Mutating an antibody against a Sphingomonas AlpA family regulator

The target is an AlpA family transcriptional regulator from Sphingomonas: MTQQAEKSRWEGPLPFTPRMLDADLAALYMGVSRRKFLTRVEQHTYPAPTRDGGNTVWDRHVLDRYLDARSGLA

The starting binder is an antibody Fv: VH: EVQLVESGGGLVQPGGSLRLSCAASGYTISDYAMNWVRQAPGKGLEWVGWILGRIGESTYAADFKRRFTFSLDTSKSTAYLQMNSLRAEDTAVYYCAKGSLLDDDDDGDIGVWGQGTLVTVSS VL: DIQMTQSPSSLSASVGDRVTITCSASQDIEEVLNWYQQKPGKAPKVLIYFADNLQSGVPSRFSGSGSGTDFTLTISSLQPEDFATYYCQQSISAFSTFGQGTKVEIK

Predicted complex (target, then binder):
């Protein structure tokens, strides 16, 4: 039995924490506004994104490692 | 008032080395990325890379990764660009520029660049 | 690396003309795009940041638009002091890149 992949839209409560985050979700995950998140990416204080097809996304694991390093958990 | 002043440019032979300085005043240089940008005579802007002292990280454009090294001396409020194995195509005005656009809380410090220092690599 | 392509490479226009310069990115850069003005012998100066935010002290005749891959700088009524070269820059990736520049000449 084959299931077709569907494009998801993340506007409500998520059933799980996604691994790859767009700018809006990455900002929410980091606890800042979209503008502040992208500013920090531009300033190099937050990790740069990766590419997923035509999308710009952040790997949540990369964000976690960044946060662990700043918190001294790494 | 934030100010950046580059120095250390000059004439150097191919294969030589040169260290550029970027003296900063008006802020703590380790708190913001310091960008290096160059411009060959009559050409466009070319990003060289950046250093951010607060996190101990640097990134270089691929062409410079093996030959150029950024460093900071926070006690002197100065950034350095060490250039090795220089080639004729490295002839350019070199600029330092404070961070990207900024601290969200300080509209007055947007886009501060130094005046540039000329490096000429000639046989 | 993300390539930034500006168009046109140069243009001539009269005082009072509306001037449009475009910048295309080889991949999605969100709105993390700056516009710079550079006059001969001077360092570049920021005009527009984050695609459409006017830098303090820049005349309101300058405006920016776009998101994703296609961006536009507009000068609504060209003035003699706007003779300069204009650059776009993406800074969303760790490897920032500039467009090749657009030289604006006043007739």
């Amino acid at each position: 039995m084959t299931q077709q992949a569907e494009k998801s839209r993340w506007e409500g409560p998520l059933p799980f924490t996604p691994r790859m985050l767009d700018a809006d979700l990455a900002a929410l995950y980091m606890g800042v506004s979209r503008r502040k998140f992208l500013t920090r990416v531009e300033q190099h204080t937050y990790p740069a994104p990766t590419r997923d097809g035509g999308n710009t996304v952040w790997d949540r694991h990369v964000l976690d490692r960044y946060l662990d390093a700043r918190s001294g958990l790494a | 008032e934030v100010q950046l002043v580059e120095s250390g440019g000059g004439l150097v032979q191919p294969g030589g080395s040169l260290r550029l300085s970027c003296a900063a005043s008006g802020y703590t240089i380790s708190d913001y990325a310091m960008n290096w940008v160059r411009q060959a005579p009559g050409k466009g802007l070319e990003w060289v890379g950046w250093i951010l002292g607060r996190i101990g990280e640097s990134t270089y454009a691929a062409d410079f990764k093996r030959r150029f090294t950024f460093s900071l001396d926070t006690s002197k409020s100065t950034a350095y660009l060490q250039m090795n194995s220089l080639r004729a195509e490295d002839t350019a005005v070199y600029y330092c520029a404070k961070g990207s656009l900024l601290d969200d809380d300080d509209d007055g410090d947007i886009g501060v660049w130094g005046q540039g220092t000329l490096v000429t690599v000639s046989s | 690396d993300i390539q930034m392509t500006q168009s046109p490479s140069s243009l001539s226009a009269s005082v009072g003309d509306r001037v449009t310069i475009t910048c295309s990115a080889s991949q999605d850069i969100e709105e993390v795009l700056n516009w710079y003005q550079q006059k001969p012998g001077k360092a570049p100066k920021v005009l527009i940041y984050f695609a459409d935010n006017l830098q303090s002290g820049v005349p309101s005749r300058f405006s920016g638009s776009g998101s994703g891959t296609d961006f536009t700088l507009t000068i609504s009524s060209l003035q003699p002091e706007d003779f300069a070269t204009y650059y776009c820059q993406q800074s969303i990736s760790a490897f920032s890149t500039f467009g090749q520049g657009t030289k604006v000449e006043i007739k």

The site centers on a helical stretch of the target, including R34, R35, L38, T39, E42 and Q43. It continues through loop residues H44, T45 and P49 to strand residues R51, T56 and W58. Initially, the light chain covers much of the helix and reaches the strands, while heavy-chain CDR-H2, one of the antibody's binding loops, meets H44 and T45.

Antibody residues are labeled heavy-chain or light-chain, and unlabeled residues belong to the target. Numbering runs sequentially along each chain. All structures here are models, and every outcome is a prediction computed from them rather than a measurement.

Step 1 makes heavy-chain I55L in CDR-H2, where isoleucine grazes H44 and R70. The mutant scores level with the start and is not kept. Leucine rests against T45 and R70, and heavy-chain D103 gains a salt bridge to R40, but these additions bring no evident benefit.

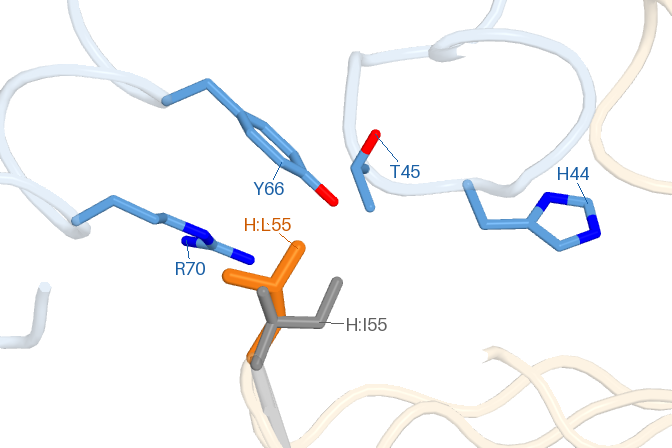
Heavy-chain I55L is shown with the old side chain in gray, the new one in orange, and target H44, T45, Y66 and R70 in blue. Throughout, dashed lines are the polar contacts of just the one model drawn; the description keeps to bonds found in a majority of the models.

Step 2 introduces heavy-chain G99Y in CDR-H3, replacing a glycine with no lasting target contact. This is predicted to strengthen binding and becomes the best design so far. Tyrosine packs against E42, so its ring probably fills space that glycine leaves empty.

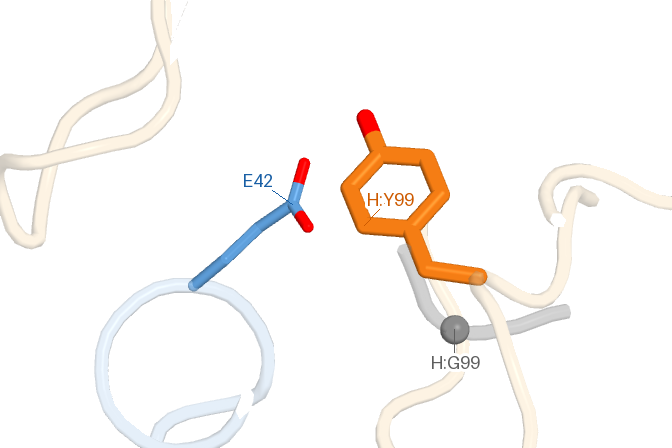
Heavy-chain G99Y is shown with target E42.

Step 3 pairs light-chain D28L in CDR-L1 with light-chain S91K in CDR-L3. The aspartate has a backbone hydrogen bond with T56, and the serine lies against E42. The pair is predicted to weaken binding and is dropped. Leucine keeps the backbone bond and adds contacts with G54 and N55. Lysine forms a salt bridge with E42, but light-chain N34 loses its hydrogen bond to that glutamate. The long lysine may disturb the arrangement around E42, although either mutation could be responsible.

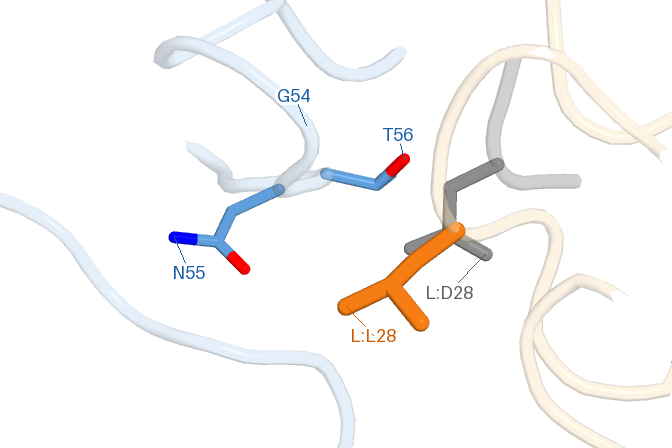
Light-chain D28L is shown with target G54, N55 and T56.

Step 4 combines light-chain Y49H, at a framework tyrosine that hydrogen bonds to R35, with light-chain I92R, at a CDR-L3 isoleucine touching P49. The result scores far below the best design so far and is discarded. The antibody cannot be placed reliably on the target, leaving no new contacts to interpret. Putting charge on a nonpolar patch and losing the R35 bond are both plausible causes.

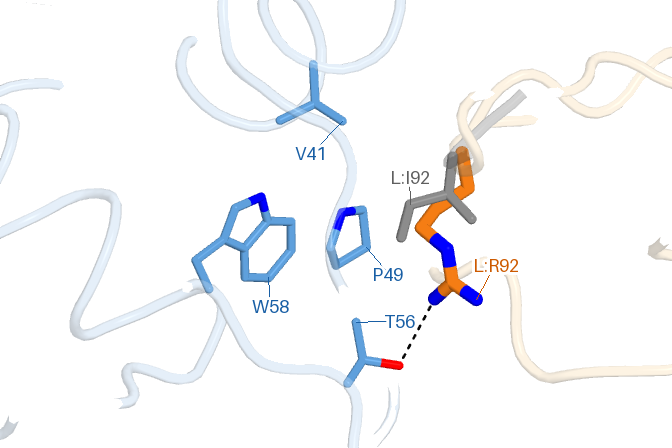
Light-chain I92R is shown with target V41, P49, T56 and W58.

Step 5 makes light-chain E30L in CDR-L1, where glutamate forms a salt bridge with R34. The mutation is predicted to stabilize the complex and is carried forward. Leucine settles against L38 and T56, and light-chain I92 gains contact with W58, while light-chain E31 loses touch with L38. Nonpolar packing here seems worth more than the salt bridge, perhaps because charged groups pay a price for shedding water.

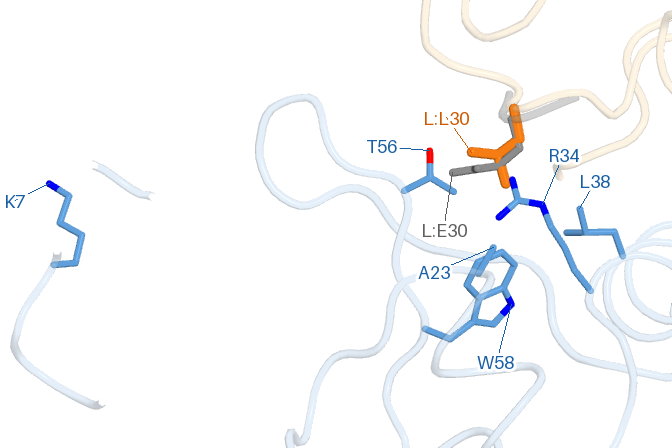
Light-chain E30L is shown with target residues including R34, L38, T56 and W58.

Step 6 tries heavy-chain L102D in CDR-H3, where leucine only brushes T39 and Q43. Predicted binding is essentially unchanged, and the mutant is set aside. Aspartate forms a salt bridge with R40, while K36 switches partners from heavy-chain D104 to heavy-chain D103. This acidic loop may have several nearly equivalent ways to pair its charges.

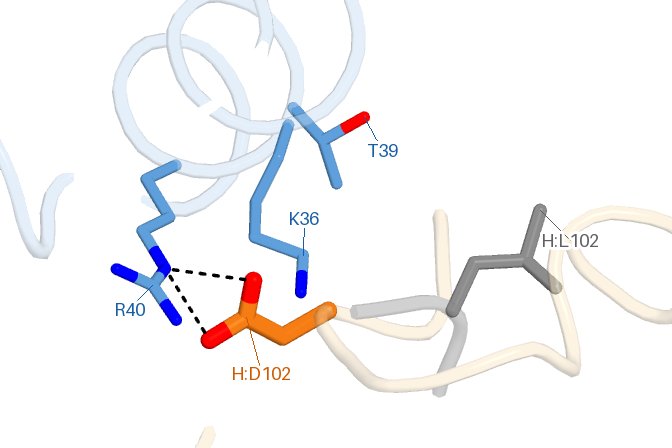
Heavy-chain L102D is shown with target K36, T39 and R40.

In step 7, light-chain V32A shortens a CDR-L1 side chain that rests on L38. It scores below the best design so far, so valine stays. Alanine makes no consistent target contact, and light-chain S91 loses a hydrogen bond to E42. Valine's bulk probably both covers L38 and supports the neighboring polar contacts.

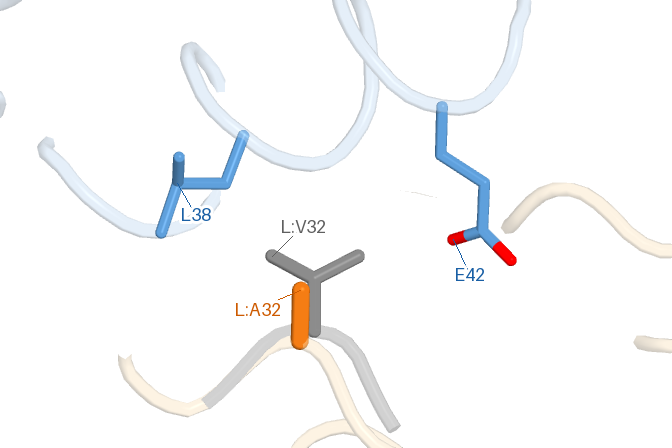
Light-chain V32A is shown with target L38 and E42.

Step 8 makes heavy-chain E57D at a CDR-H2 position with no regular target partner. The prediction hardly moves, and glutamate is retained. Aspartate is equally unengaged. Elsewhere, heavy-chain Y32 and heavy-chain S100 meet Q43 while heavy-chain D104 loses its salt bridge to K36, changes that may offset each other.

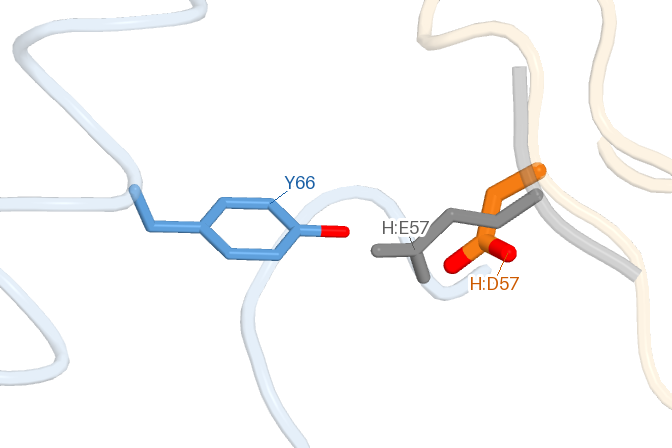
Heavy-chain E57D is shown with target Y66.

Step 9 brings back heavy-chain L102D together with heavy-chain I110G, both in CDR-H3. The leucine skims T39 and Q43, and the isoleucine has no persistent target contact. Together they are predicted to strengthen binding, and both join the best design so far. Neither new residue holds onto the target, but heavy-chain Y32 now packs against Q43 and light-chain E31 against L38. Since the aspartate alone makes no difference in step 6, the glycine appears to matter, by itself or in combination. It may let the loop adopt a more suitable shape.

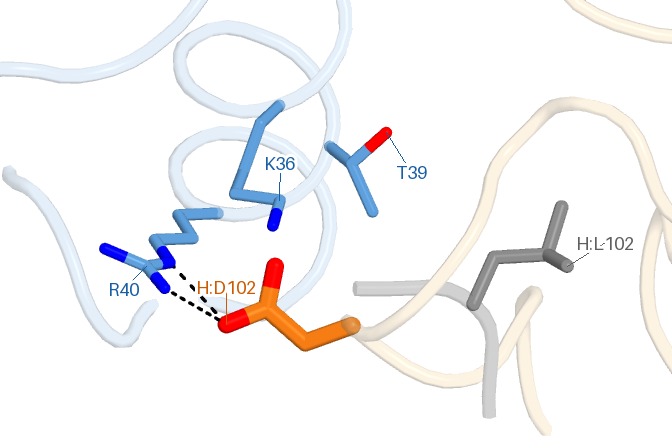
Heavy-chain L102D is shown beside target K36, T39 and R40.

Step 10 repeats heavy-chain I55L on this updated design, where isoleucine lightly touches H44. The two score alike, and isoleucine remains. Leucine reaches T45 and Y66 this time, suggesting that such peripheral packing counts for little.

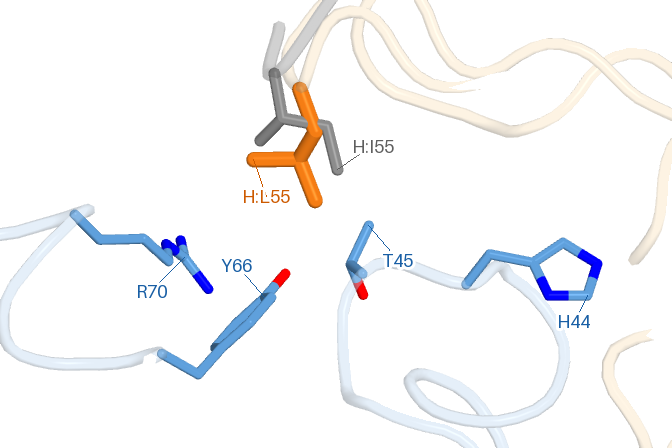
Heavy-chain I55L is shown with target H44, T45, Y66 and R70.

Step 11 combines heavy-chain R54A and heavy-chain E57S, removing two CDR-H2 charges that lack stable target contacts. The pair is neutral in the prediction and is not adopted. Neither replacement engages the target, which likely explains the indifference.

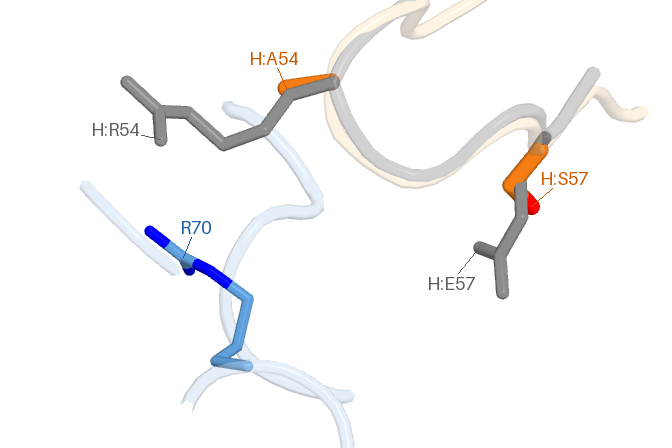
Heavy-chain R54A and heavy-chain E57S are shown with target R70.

Step 12 applies heavy-chain E57S alone to the same unengaged glutamate. Predicted binding stays about the same, and the design is left as it is. Serine finds no partner, although heavy-chain A33 gains contact with Q43. The charge at this position appears dispensable.

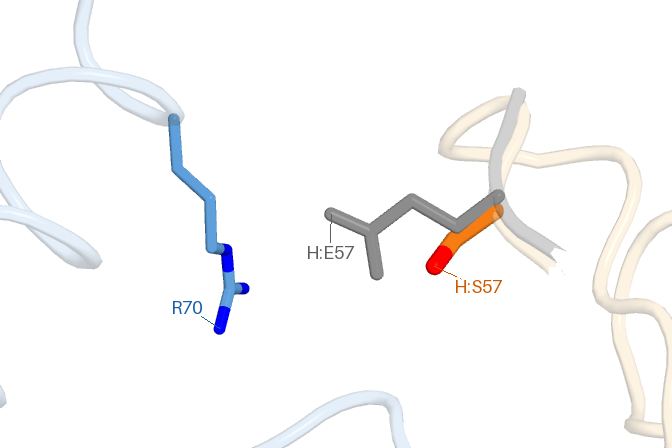
Heavy-chain E57S is shown with target R70.

In step 13, light-chain F50Y adds a hydroxyl to the CDR-L2 ring lying across R35, L38, T39 and E42. It is predicted to destabilize the complex and is rejected. Tyrosine preserves that packing and adds hydrogen bonds to T39 and E42, so the contacts do not explain the loss. Possibly the new bonds fail to repay the cost of taking the hydroxyl out of water.

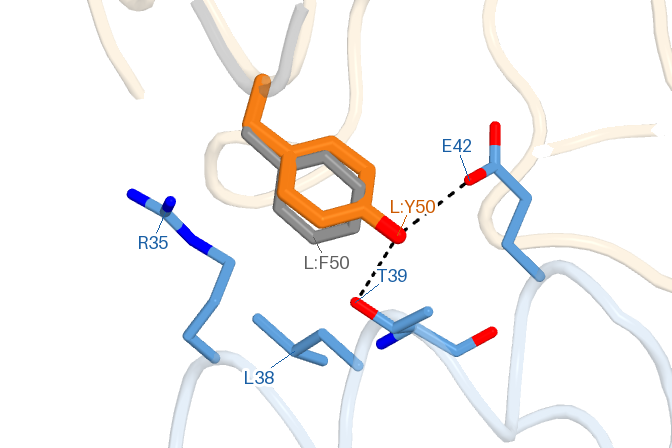
Light-chain F50Y is shown with target R35, L38, T39 and E42.

Step 14 makes heavy-chain W50Y in CDR-H2, where tryptophan both packs against H44 and hydrogen bonds to it. The mutant scores on a par with the best design so far and is not kept. Tyrosine retains the packing without the hydrogen bond, suggesting that the bond contributes little.

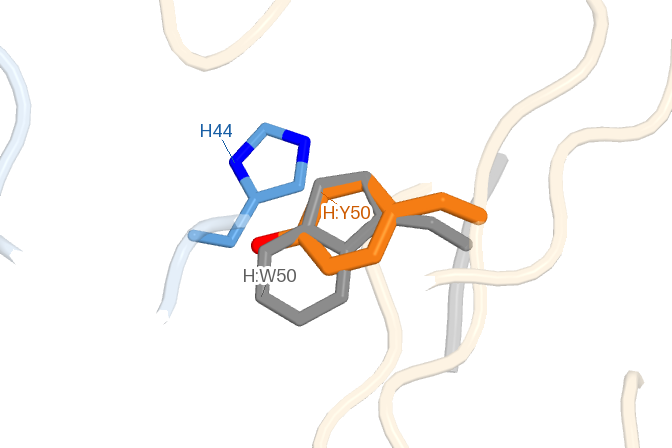
Heavy-chain W50Y is shown with target H44.

Step 15 introduces heavy-chain D105I at a CDR-H3 aspartate with no sustained target contact. No appreciable change in binding is predicted, so aspartate stays. Isoleucine also remains clear of the target, presumably why such different chemistry is tolerated.

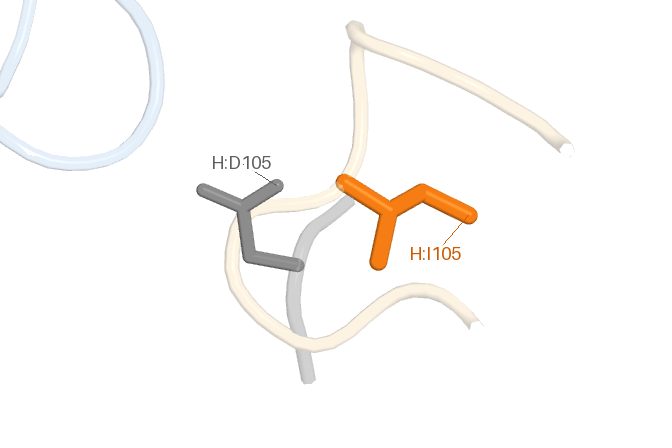
Heavy-chain D105I is shown with the old binder overlaid on the new pose and no target residue near enough to draw.

Step 16 makes light-chain S91E, replacing the serine that touches and hydrogen bonds to E42. The mutation is predicted to weaken binding and is dropped. Glutamate still contacts E42 but loses the hydrogen bond and brings like charges together. Because the pair containing lysine in step 3 also scores lower, size may matter here as well as charge.

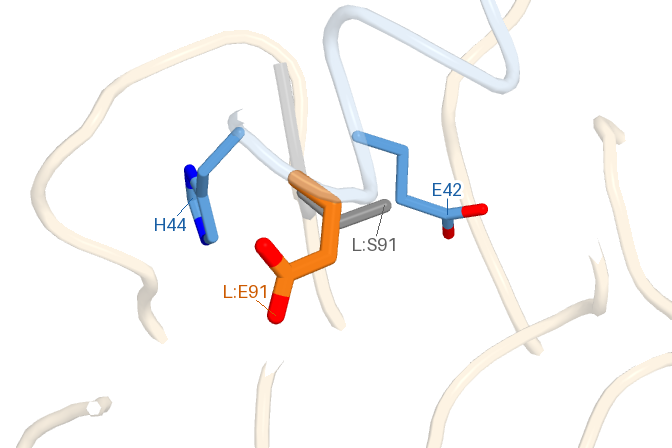
Light-chain S91E is shown with target E42 and H44.

In step 17, heavy-chain W50S removes the large ring that packs and hydrogen bonds with H44. The result scores about even with the best design so far, which keeps its tryptophan. Serine scarcely reaches H44, but heavy-chain T59 now packs there, heavy-chain A33 meets Q43, and heavy-chain D104 hydrogen bonds to S33. These contacts may compensate, or the ring may simply contribute little.

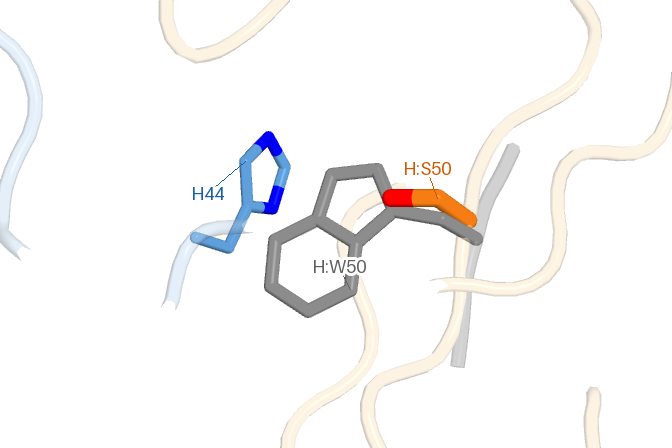
Heavy-chain W50S is shown with target H44.

Step 18 pairs heavy-chain L52F, at a CDR-H2 leucine against H44 and T45, with heavy-chain Y99D, at the tyrosine against E42. The combination is predicted to destabilize the complex and is discarded. Phenylalanine keeps leucine's partners, while aspartate touches Q43 instead of E42, and light-chain S91 loses its hydrogen bond to E42. Step 2 makes the missing tyrosine a likely cause, though the two mutations are not separated here.

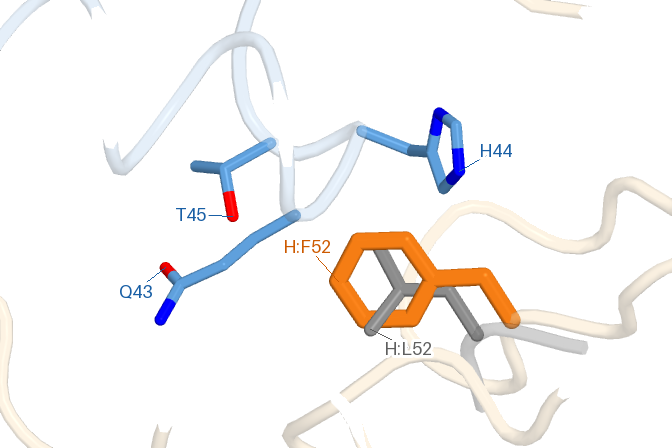
Heavy-chain L52F is shown with target Q43, H44 and T45.

The best design overall comes from step 9 and carries heavy-chain G99Y, L102D and I110G with light-chain E30L. It scores far above the start, and its interface is modeled with confidence.

Its sequence is: VH: EVQLVESGGGLVQPGGSLRLSCAASGYTISDYAMNWVRQAPGKGLEWVGWILGRIGESTYAADFKRRFTFSLDTSKSTAYLQMNSLRAEDTAVYYCAKYSLDDDDDDGDGGVWGQGTLVTVSS VL: DIQMTQSPSSLSASVGDRVTITCSASQDILEVLNWYQQKPGKAPKVLIYFADNLQSGVPSRFSGSGSGTDFTLTISSLQPEDFATYYCQQSISAFSTFGQGTKVEIK

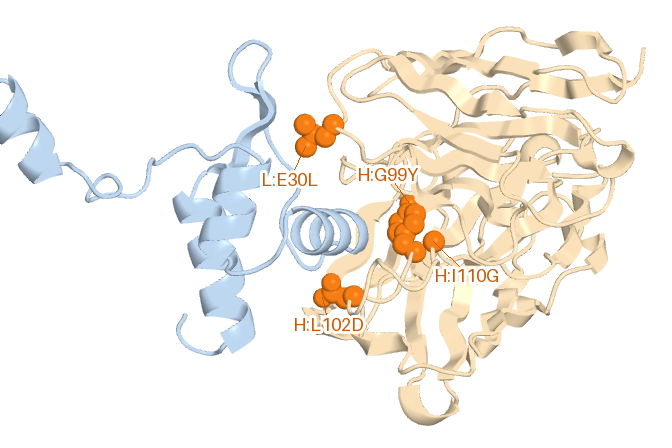
The final complex is shown with the target in pale blue, the binder in pale orange, and side chains that differ from the start as orange spheres.

Against this target, the predictions favor nonpolar cover for L38, P49 and W58. Light-chain L30, V32 and I92 supply it, alongside the plain aromatic ring of light-chain F50 across the helix. Around E42, they favor packing from heavy-chain Y99 and compact, neutral hydrogen-bond partners, as light-chain S91 and N34 provide. Glycine at heavy-chain 110, tested only with aspartate at heavy-chain 102, appears to help indirectly. The final model also has light-chain E31 paired with R34 and heavy-chain backbone hydrogen bonds to Q43, though no step tests these directly.

The predictions argue against shrinking light-chain V32, adding a hydroxyl to light-chain F50, or placing a long charged side chain at light-chain 91. Charge at light-chain 92 or heavy-chain 99 is also suspect, on the evidence of paired mutations only. Heavy-chain positions 50, 54, 55, 57 and 105 accept the replacements tried without gain. Overall, predicted binding benefits more from well-fitted packing around L38 and E42 than from extra hydrogen bonds or salt bridges.